Client: The target is a type II toxin-antitoxin system RelE/ParE family toxin from Longimicrobium sp., with this sequence: MDDSVKVLTSPWYMLELRALPRDHQDQIQRKLIAFAAKGWSAAMADQTVKHLQDGIYELRVLAHGPAFRLLFFVVPGRRPRLIVVTTCAAKSLTLKRRLLDAEIRRAKGRRTAWMENDKKDEEGTDER

The starting design is a 63-residue minibinder: MIEIVKMRGGKITVYDTDGNEMADEKEIKRVLRKHLRLMGYDAKKVKKMSLEELKEALRKLMQ

Folding the sequences together gives this model.
């Protein structure tokens, strides 16, 4: 399936998710699974997912009341398409581009750490 | 492969992207080790940990 999406969570995303009320956690997780099932092209076409900056993407989640933003990146060269969710943030109705820019910078830093750790993980795993 | 880690009521579950619970212990351990390493755990120590030790460590981080 060339449109398939594989999703990895990260510990940073898990910590941020755990800070939310349980019903929001469930809704966010369901939307993430639904994204993987829908596939890349459909999610981009209906704007469920959009590119923000420099390979950082957003999955929008509308919970009952608040909206949330999941930031993720795409791991190069993987088939099917592999994404890593780095960030879960509540969307501020009053805050602007500066807050989003900070979230994007955080996601980029987490991408760097994840990619560097991924290289070492593959070399150090004995279960192969 | 693709792993979504969820914690509910202290139970840690790893799912594939189709929403199915992952059952392969080796793959679950690999995912949990990666999470712990990203949170600063020593790589040599996490390689020696059992599945339950990995889950407990992650549970403590998420509490």
């Amino acid at each position: 399936m060339d449109d398939s999406v594989k999703v990895l969570t990260s510990p940073w995303y898990m910590l941020e998710l755990r800070a939310l009320p349980r019903d929001h956690q469930d809704q966010i997780q369901r939307k993430l699974i639904a994204f993987a099932a829908k596939g890349w092209s459909a999610a981009m076409a209906d704007q469920t997912v959009k590119h923000l900056q420099d390979g950082i993407y957003e999955l929008r989640v509308l919970a009952h009341g608040p909206a949330f933003r999941l930031l993720f990146f795409v791991v190069p060269g993987r088939r099917p398409r592999l994404i890593v969710v780095t960030t879960c943030a509540a969307k501020s109705l009053t805050l602007k581009r500066r807050l989003l820019d900070a979230e994007i910078r955080r996601a980029k830093g987490r991408r760097t750490a994840w990619m560097e750790n991924d290289k070492k993980d593959e070399e150090g795993t004995d279960e192969r | 492969m693709i792993e979504i880690v969820k914690m509910r009521g202290g139970k840690i579950t790893v799912y594939d992207t189709d929403g199915n619970e992952m059952a392969d212990e080796k793959e679950i351990k690999r995912v949990l080790r990666k999470h712990l390493r990203l949170m600063g755990y020593d790589a040599k120590k996490v390689k020696k940990m059992s599945l339950e030790e990995l889950k407990e460590a992650l549970r403590k981080l998420m509490q």

Which part of the target is the site?

Consultant: It covers a strand near the N-terminus, the helices that follow it and part of a helix near the C-terminus. Every structure and outcome here is computed, with no measurements behind it.

Client: Take I4R, in the binder's first strand. The starting design has no reliable placement on the target, so I4 has no contacts to report. Is I4R likely to strengthen binding?

Consultant: Yes, the predicted gain is large, and I4R is carried forward. The binder now has a defined position, although R4 only grazes target T9 and Q29. Such light contact does not explain the gain.

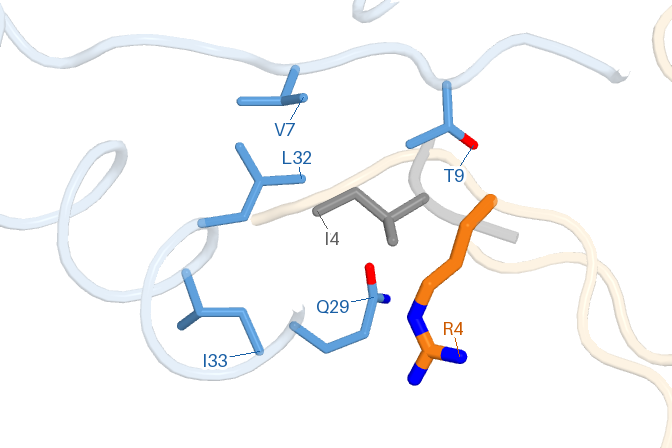
I4R near target V7, T9, Q29, L32 and I33, with the old side chain gray, the new one orange and target residues blue. Only one of the repeated predictions is pictured each time, with dashes for its possible hydrogen bonds; only those that persist from model to model count as bonds in the text.

Client: Binder L61, in the third helix, just brushes target L15. Would L61I be preferred over the best design so far?

Consultant: No, neither is predicted to bind better, so L61 stays. I61 rests against target L15, and binder L58 picks up target M14, but this extra packing brings no evident benefit.

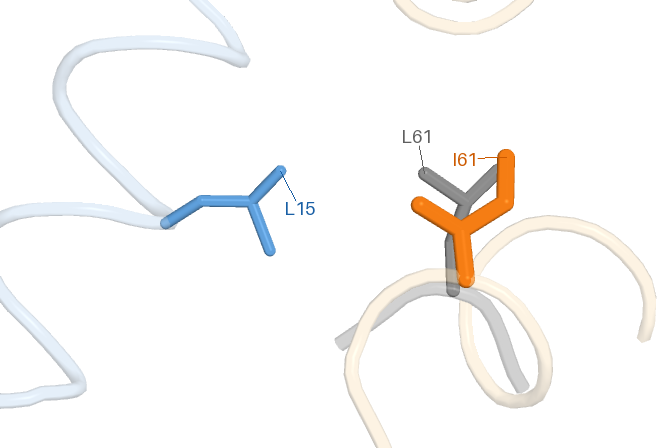
L61I beside target L15.

Client: Binder L38, in the first helix, nestles among target P11, W12, A113, W114 and N117. Is weaker binding expected with L38F?

Consultant: Yes, much weaker binding is predicted, and L38 stays. The binder can no longer be placed with confidence. This largely hydrophobic pocket probably accommodates leucine but not a larger, rigid ring.

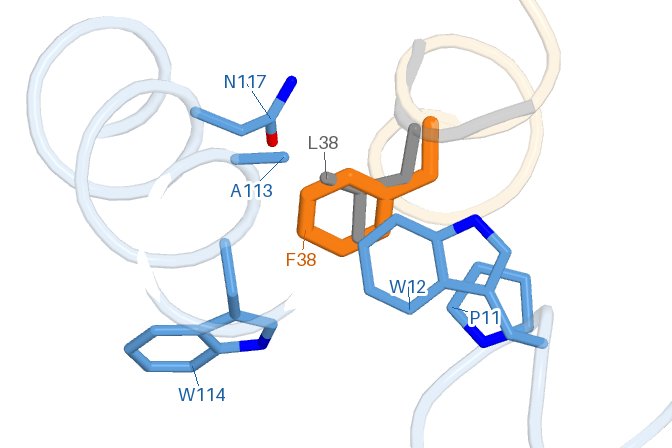
L38F among target P11, W12, A113, W114 and N117.

Client: M62, in the binder's third helix, lies against target P11, M14, L15 and R18. Does M62I improve predicted binding?

Consultant: No, it is roughly neutral and is not kept. I62 holds target M14, L15 and R18 but loses P11. Binder M7 stops packing against target R18, binder R37 settles against target D121, and binder K47 nears the like-charged target R128. Gains and losses may cancel.

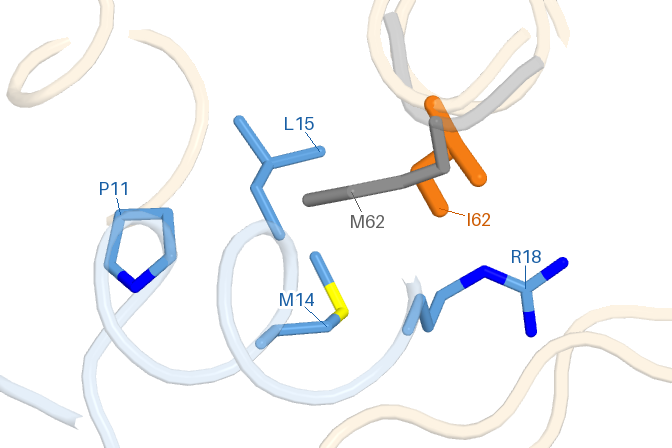
M62I with target P11, M14, L15 and R18.

Client: Binder K29, in the first helix, has no lasting contact with the target. Is K29E likely to strengthen binding?

Consultant: No, it is predicted to be neutral, so K29 remains. E29 finds no regular partner either, which is probably why reversing the charge matters so little.

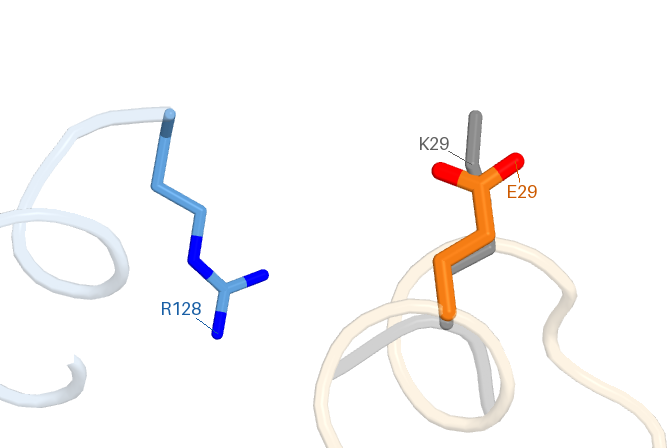
K29E shown with target R128.

Client: K47, in the binder's second helix, touches target D126 and forms a salt bridge with it. Would K47Q be preferred for engaging the target?

Consultant: No, the two designs are about level in the predictions, and K47 stays. Q47 loses the bridge and makes no persistent contact, suggesting that this charge pair near the target's end contributes little.

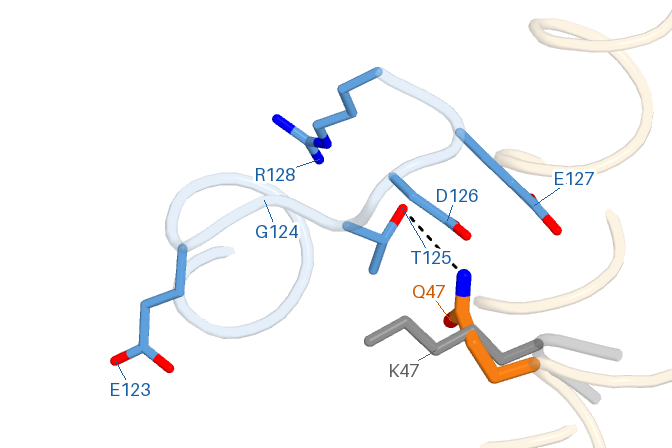
K47Q with target E123 through R128.

Client: Binder R37, in the first helix, lies against target N117, hydrogen-bonds to it and makes a salt bridge with target D121. Would one expect R37E to bind less well?

Consultant: No, comparable binding is expected, and R37 is retained. E37 still hydrogen-bonds to target N117, though the packing and bridge are gone. The bridge appears dispensable, with either polar side chain able to engage the asparagine.

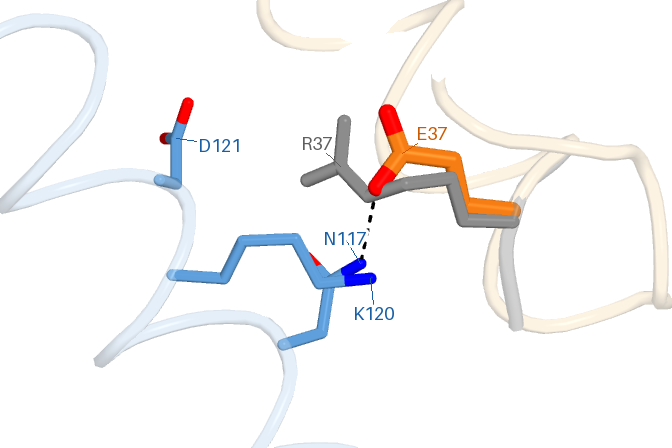
R37E near target N117, K120 and D121.

Client: Binder M39, in the same helix, sits on target P11 and L15. Does M39Y improve modelled binding?

Consultant: No, it makes modelled binding worse, so M39 stays. Y39 keeps both contacts and adds a hydrogen bond to the backbone of target P11. The contacts do not explain the decline, though a stiff ring may fit less comfortably than flexible methionine.

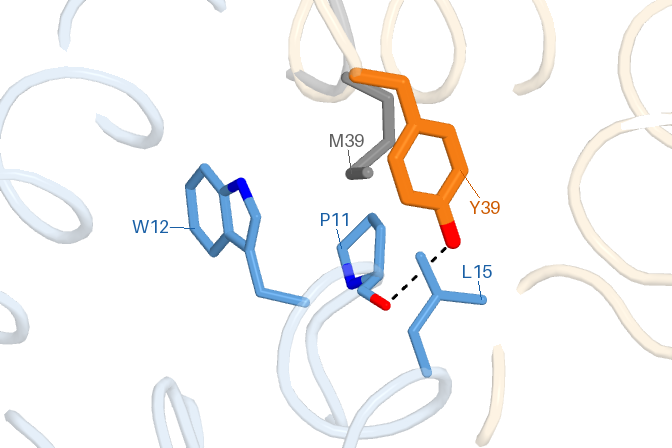
M39Y beside target P11, W12 and L15.

Client: Consider R4I/M62F. Binder R4 skims target T9 and Q29, while binder M62 meets target P11, M14, L15 and R18. Is the pair likely to strengthen binding?

Consultant: No, it is predicted to weaken it, and neither change is kept. I4 makes the same faint contacts as R4. F62 retains target M14, L15 and R18 but loses P11, and binder L38 loses target A113. Undoing the helpful I4R may contribute, but this design does not separate the two effects.

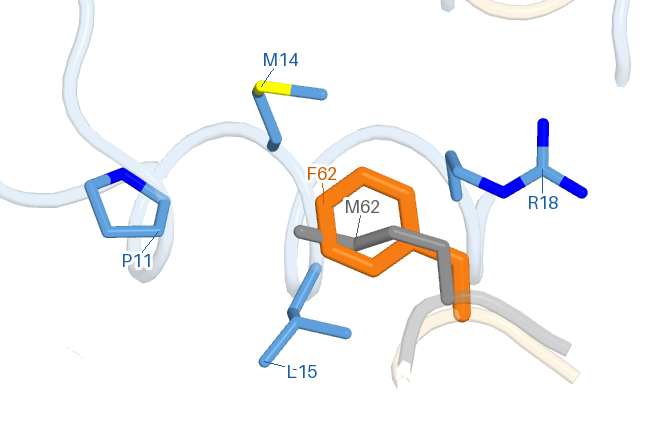
M62F with target P11, M14, L15 and R18.

Client: K47E reverses the charge of the binder lysine that pairs with target D126. Would it be preferred over the best design so far?

Consultant: No, predicted binding is about the same, and K47 remains. E47 has no stable target contact, while binder K34 gains a salt bridge with target D121. As with K47Q, the bridge to target D126 seems unnecessary.

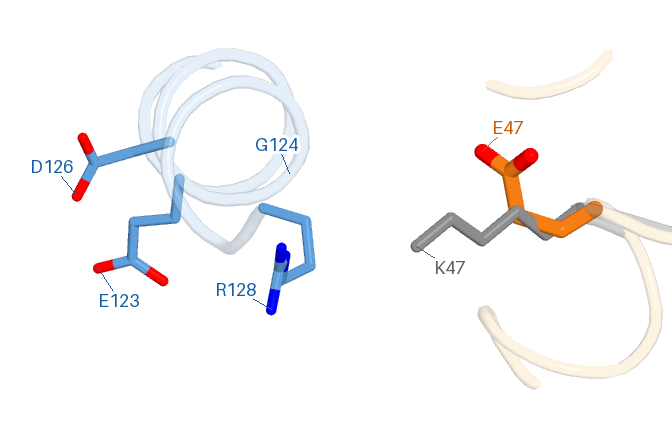
K47E with target E123, G124, D126 and R128.

Client: Binder K34, in the first helix, leans on target W114 and forms a salt bridge with target D118. Is weaker binding expected with K34R?

Consultant: No, better binding is predicted, and K34R joins I4R. R34 still lies against target W114, but the bridge is absent, so the contacts offer no clear explanation. Arginine's flat guanidinium group may suit the tryptophan ring better than lysine's amine does.

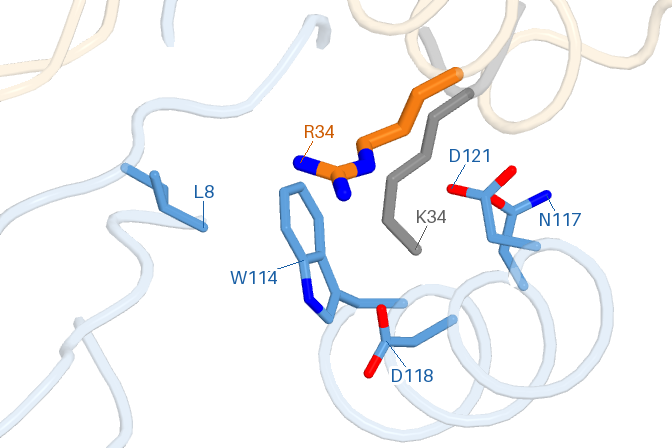
K34R near target L8, W114, N117, D118 and D121.

Client: The binder's K6, in its first strand, makes no consistent target contact. Does K6R improve predicted binding?

Consultant: No, it is roughly neutral and is left out. R6 also lacks a steady partner, although binder M1 now touches target I33. Swapping lysine for arginine probably offers little where there is nothing to engage.

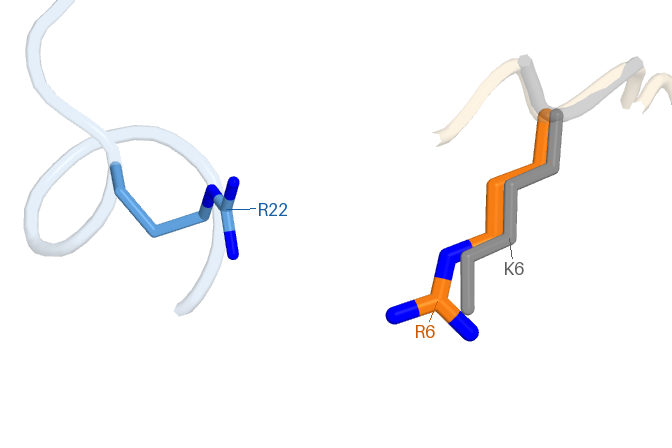
Binder K6R shown with target R22.

Client: Binder E3, in that strand, forms backbone-to-backbone hydrogen bonds with target V7 and T9 and rests against target L8. Is E3P likely to strengthen binding?

Consultant: No, it is predicted to weaken binding greatly, so E3 stays. No dependable bound arrangement remains. Proline lacks the backbone NH and restricts backbone shape, so it probably breaks the pairing between the binder and target strands.

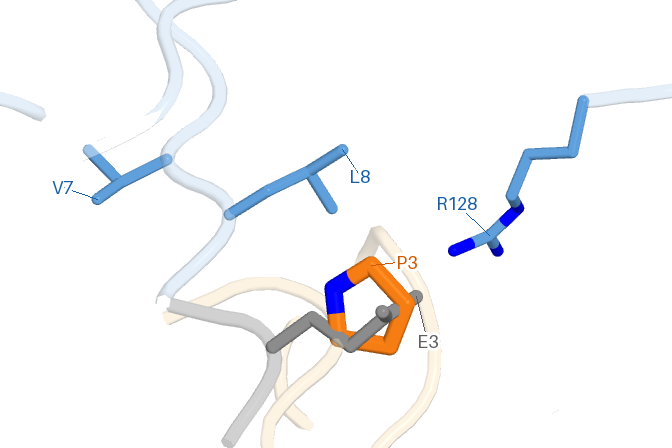
E3P with target V7, L8 and R128.

Client: Further along the strand, binder V5 contacts target M14. Would V5L be preferred for engaging the target?

Consultant: No, the best design so far is predicted to bind far better, and V5 stays. L5 still reaches target M14, but binder M7 loses both its packing and its backbone hydrogen bond with target R18. The longer side chain may displace this stretch of strand.

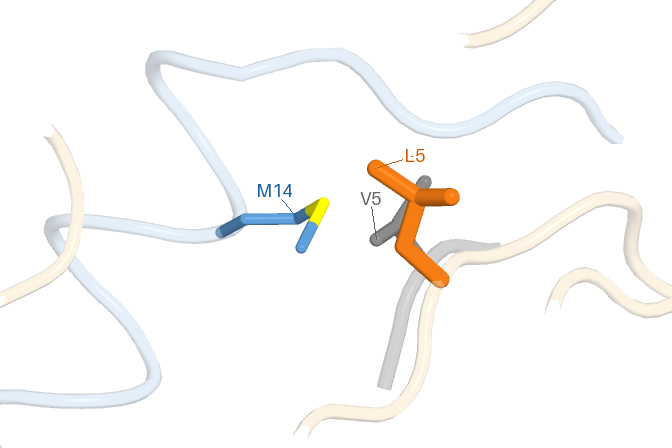
V5L beside target M14.

Client: V5M replaces the same valine next to target M14. Would one expect it to bind less well than the best design so far?

Consultant: Yes, weaker binding is predicted, though the drop is smaller than with leucine. V5 remains. M5 touches target M14, and binder M7 loses its packing against target R18 but keeps the hydrogen bond. Compact, strand-favoring valine seems to fit best, with flexible methionine perhaps easier to accommodate than leucine.

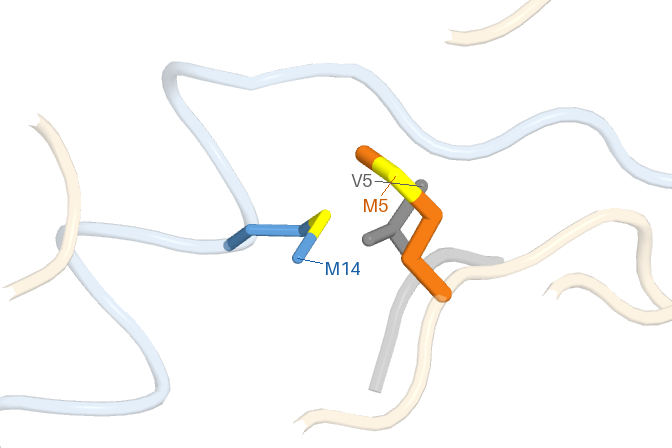
V5M beside target M14.

Client: Binder R4 currently rests on target T9, and binder L38 on target P11, W12, W114 and N117. Does R4L/L38M improve computed binding?

Consultant: No, computed binding is far worse, and both changes are dropped. The binder's position becomes too uncertain to assign contacts. Given L38F, a poor fit at position 38 is plausible, but R4L could also be responsible.

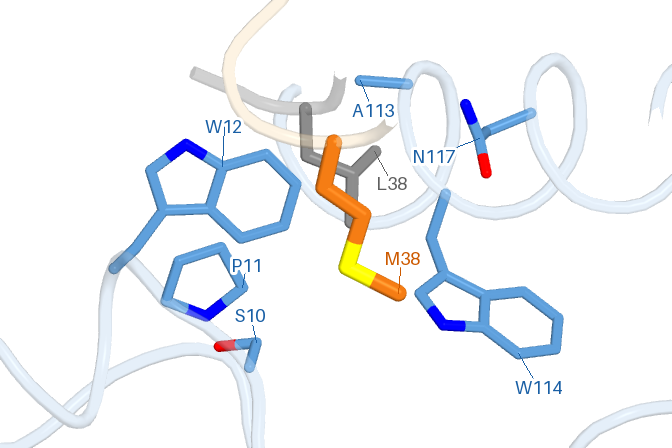
L38M among target S10, P11, W12, A113, W114 and N117.

Client: T17, in a binder loop, touches the target's K6. Is T17F likely to strengthen binding?

Consultant: Yes, stronger binding is predicted, and T17F is carried forward. F17 spreads over target K6, V7, L8 and L82. Binder M1 gains a backbone-to-backbone hydrogen bond with target V7, and binder R34 a salt bridge with target D118, while binder D18 loses its bridge to target K6. The ring probably covers a hydrophobic patch beyond threonine's reach and may steady the strand pairing.

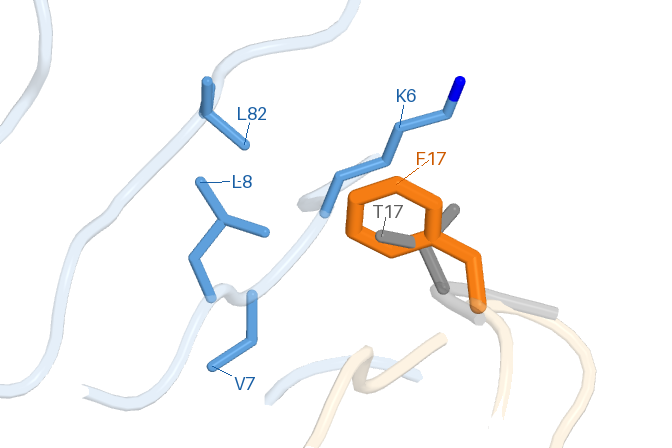
T17F with target K6, V7, L8 and L82.

Client: In the binder's first strand, I2 sits against target V7, L32 and I33, and R4 against target T9. Would I2V/R4F be preferred over the best design so far?

Consultant: Yes, it is predicted to bind better, and both changes are kept. V2 and F4 have the same partners as before. Binder H35 gains contact with target S10, binder K47 with target T125, and binder M62 adds a backbone hydrogen bond with target R18. The binder may be seated better overall, but neither change can be credited alone.

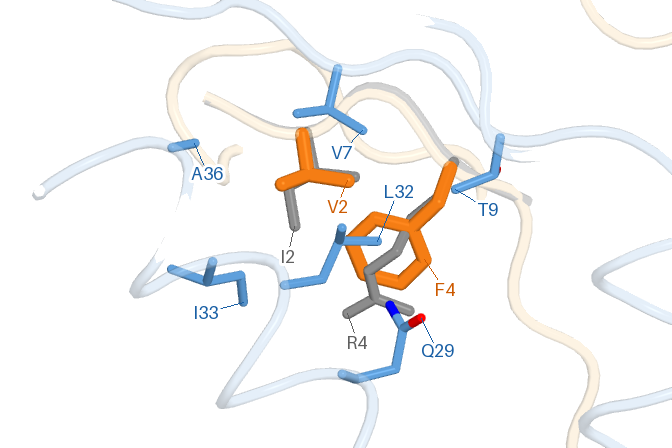
I2V/R4F near target V7, T9, Q29, L32, I33 and A36.

Client: Which design comes out best overall?

Consultant: The one carrying I2V/I4F/T17F/K34R relative to the start. It is predicted to bind far better than the starting design, with a confidently modelled interface. Its sequence is: MVEFVKMRGGKITVYDFDGNEMADEKEIKRVLRRHLRLMGYDAKKVKKMSLEELKEALRKLMQ

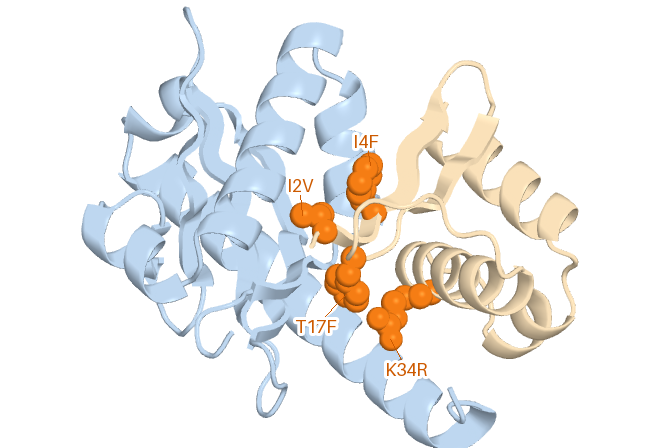
The whole final complex, with the target pale blue, the binder pale orange and side chains that differ from the start as orange spheres.

Client: What does this target want from a binder?

Consultant: The predictions favor a strand that pairs with the target's own, through backbone hydrogen bonds from binder M1 and E3 to target V7, and from E3 to target T9. Hydrophobic side chains surround that pairing: binder V2 against target V7, L32 and I33, together with binder F4 on target T9, a compact binder V5 at target M14, and an aromatic binder F17 over target K6, V7 and L8. Further along, binder M7 holds target R18, and binder R8 pairs with target D26 despite the nearby positive charge of target R22.

On the binder's helices, they favor leucine at 38 in the pocket of target P11, W12, W114 and N117, and methionine at 39 against target P11 and L15. Position 62 accepts methionine or isoleucine against target M14, L15 and R18. Arginine is preferred to lysine at 34, where it lies on target W114 and, in the final design, bridges to target D118 and D121.

The charge changes at binder positions 29, 37 and 47 make little predicted difference. What the predictions disfavor is proline in the paired strand, longer side chains at position 5, and aromatic rings at 38 or 39.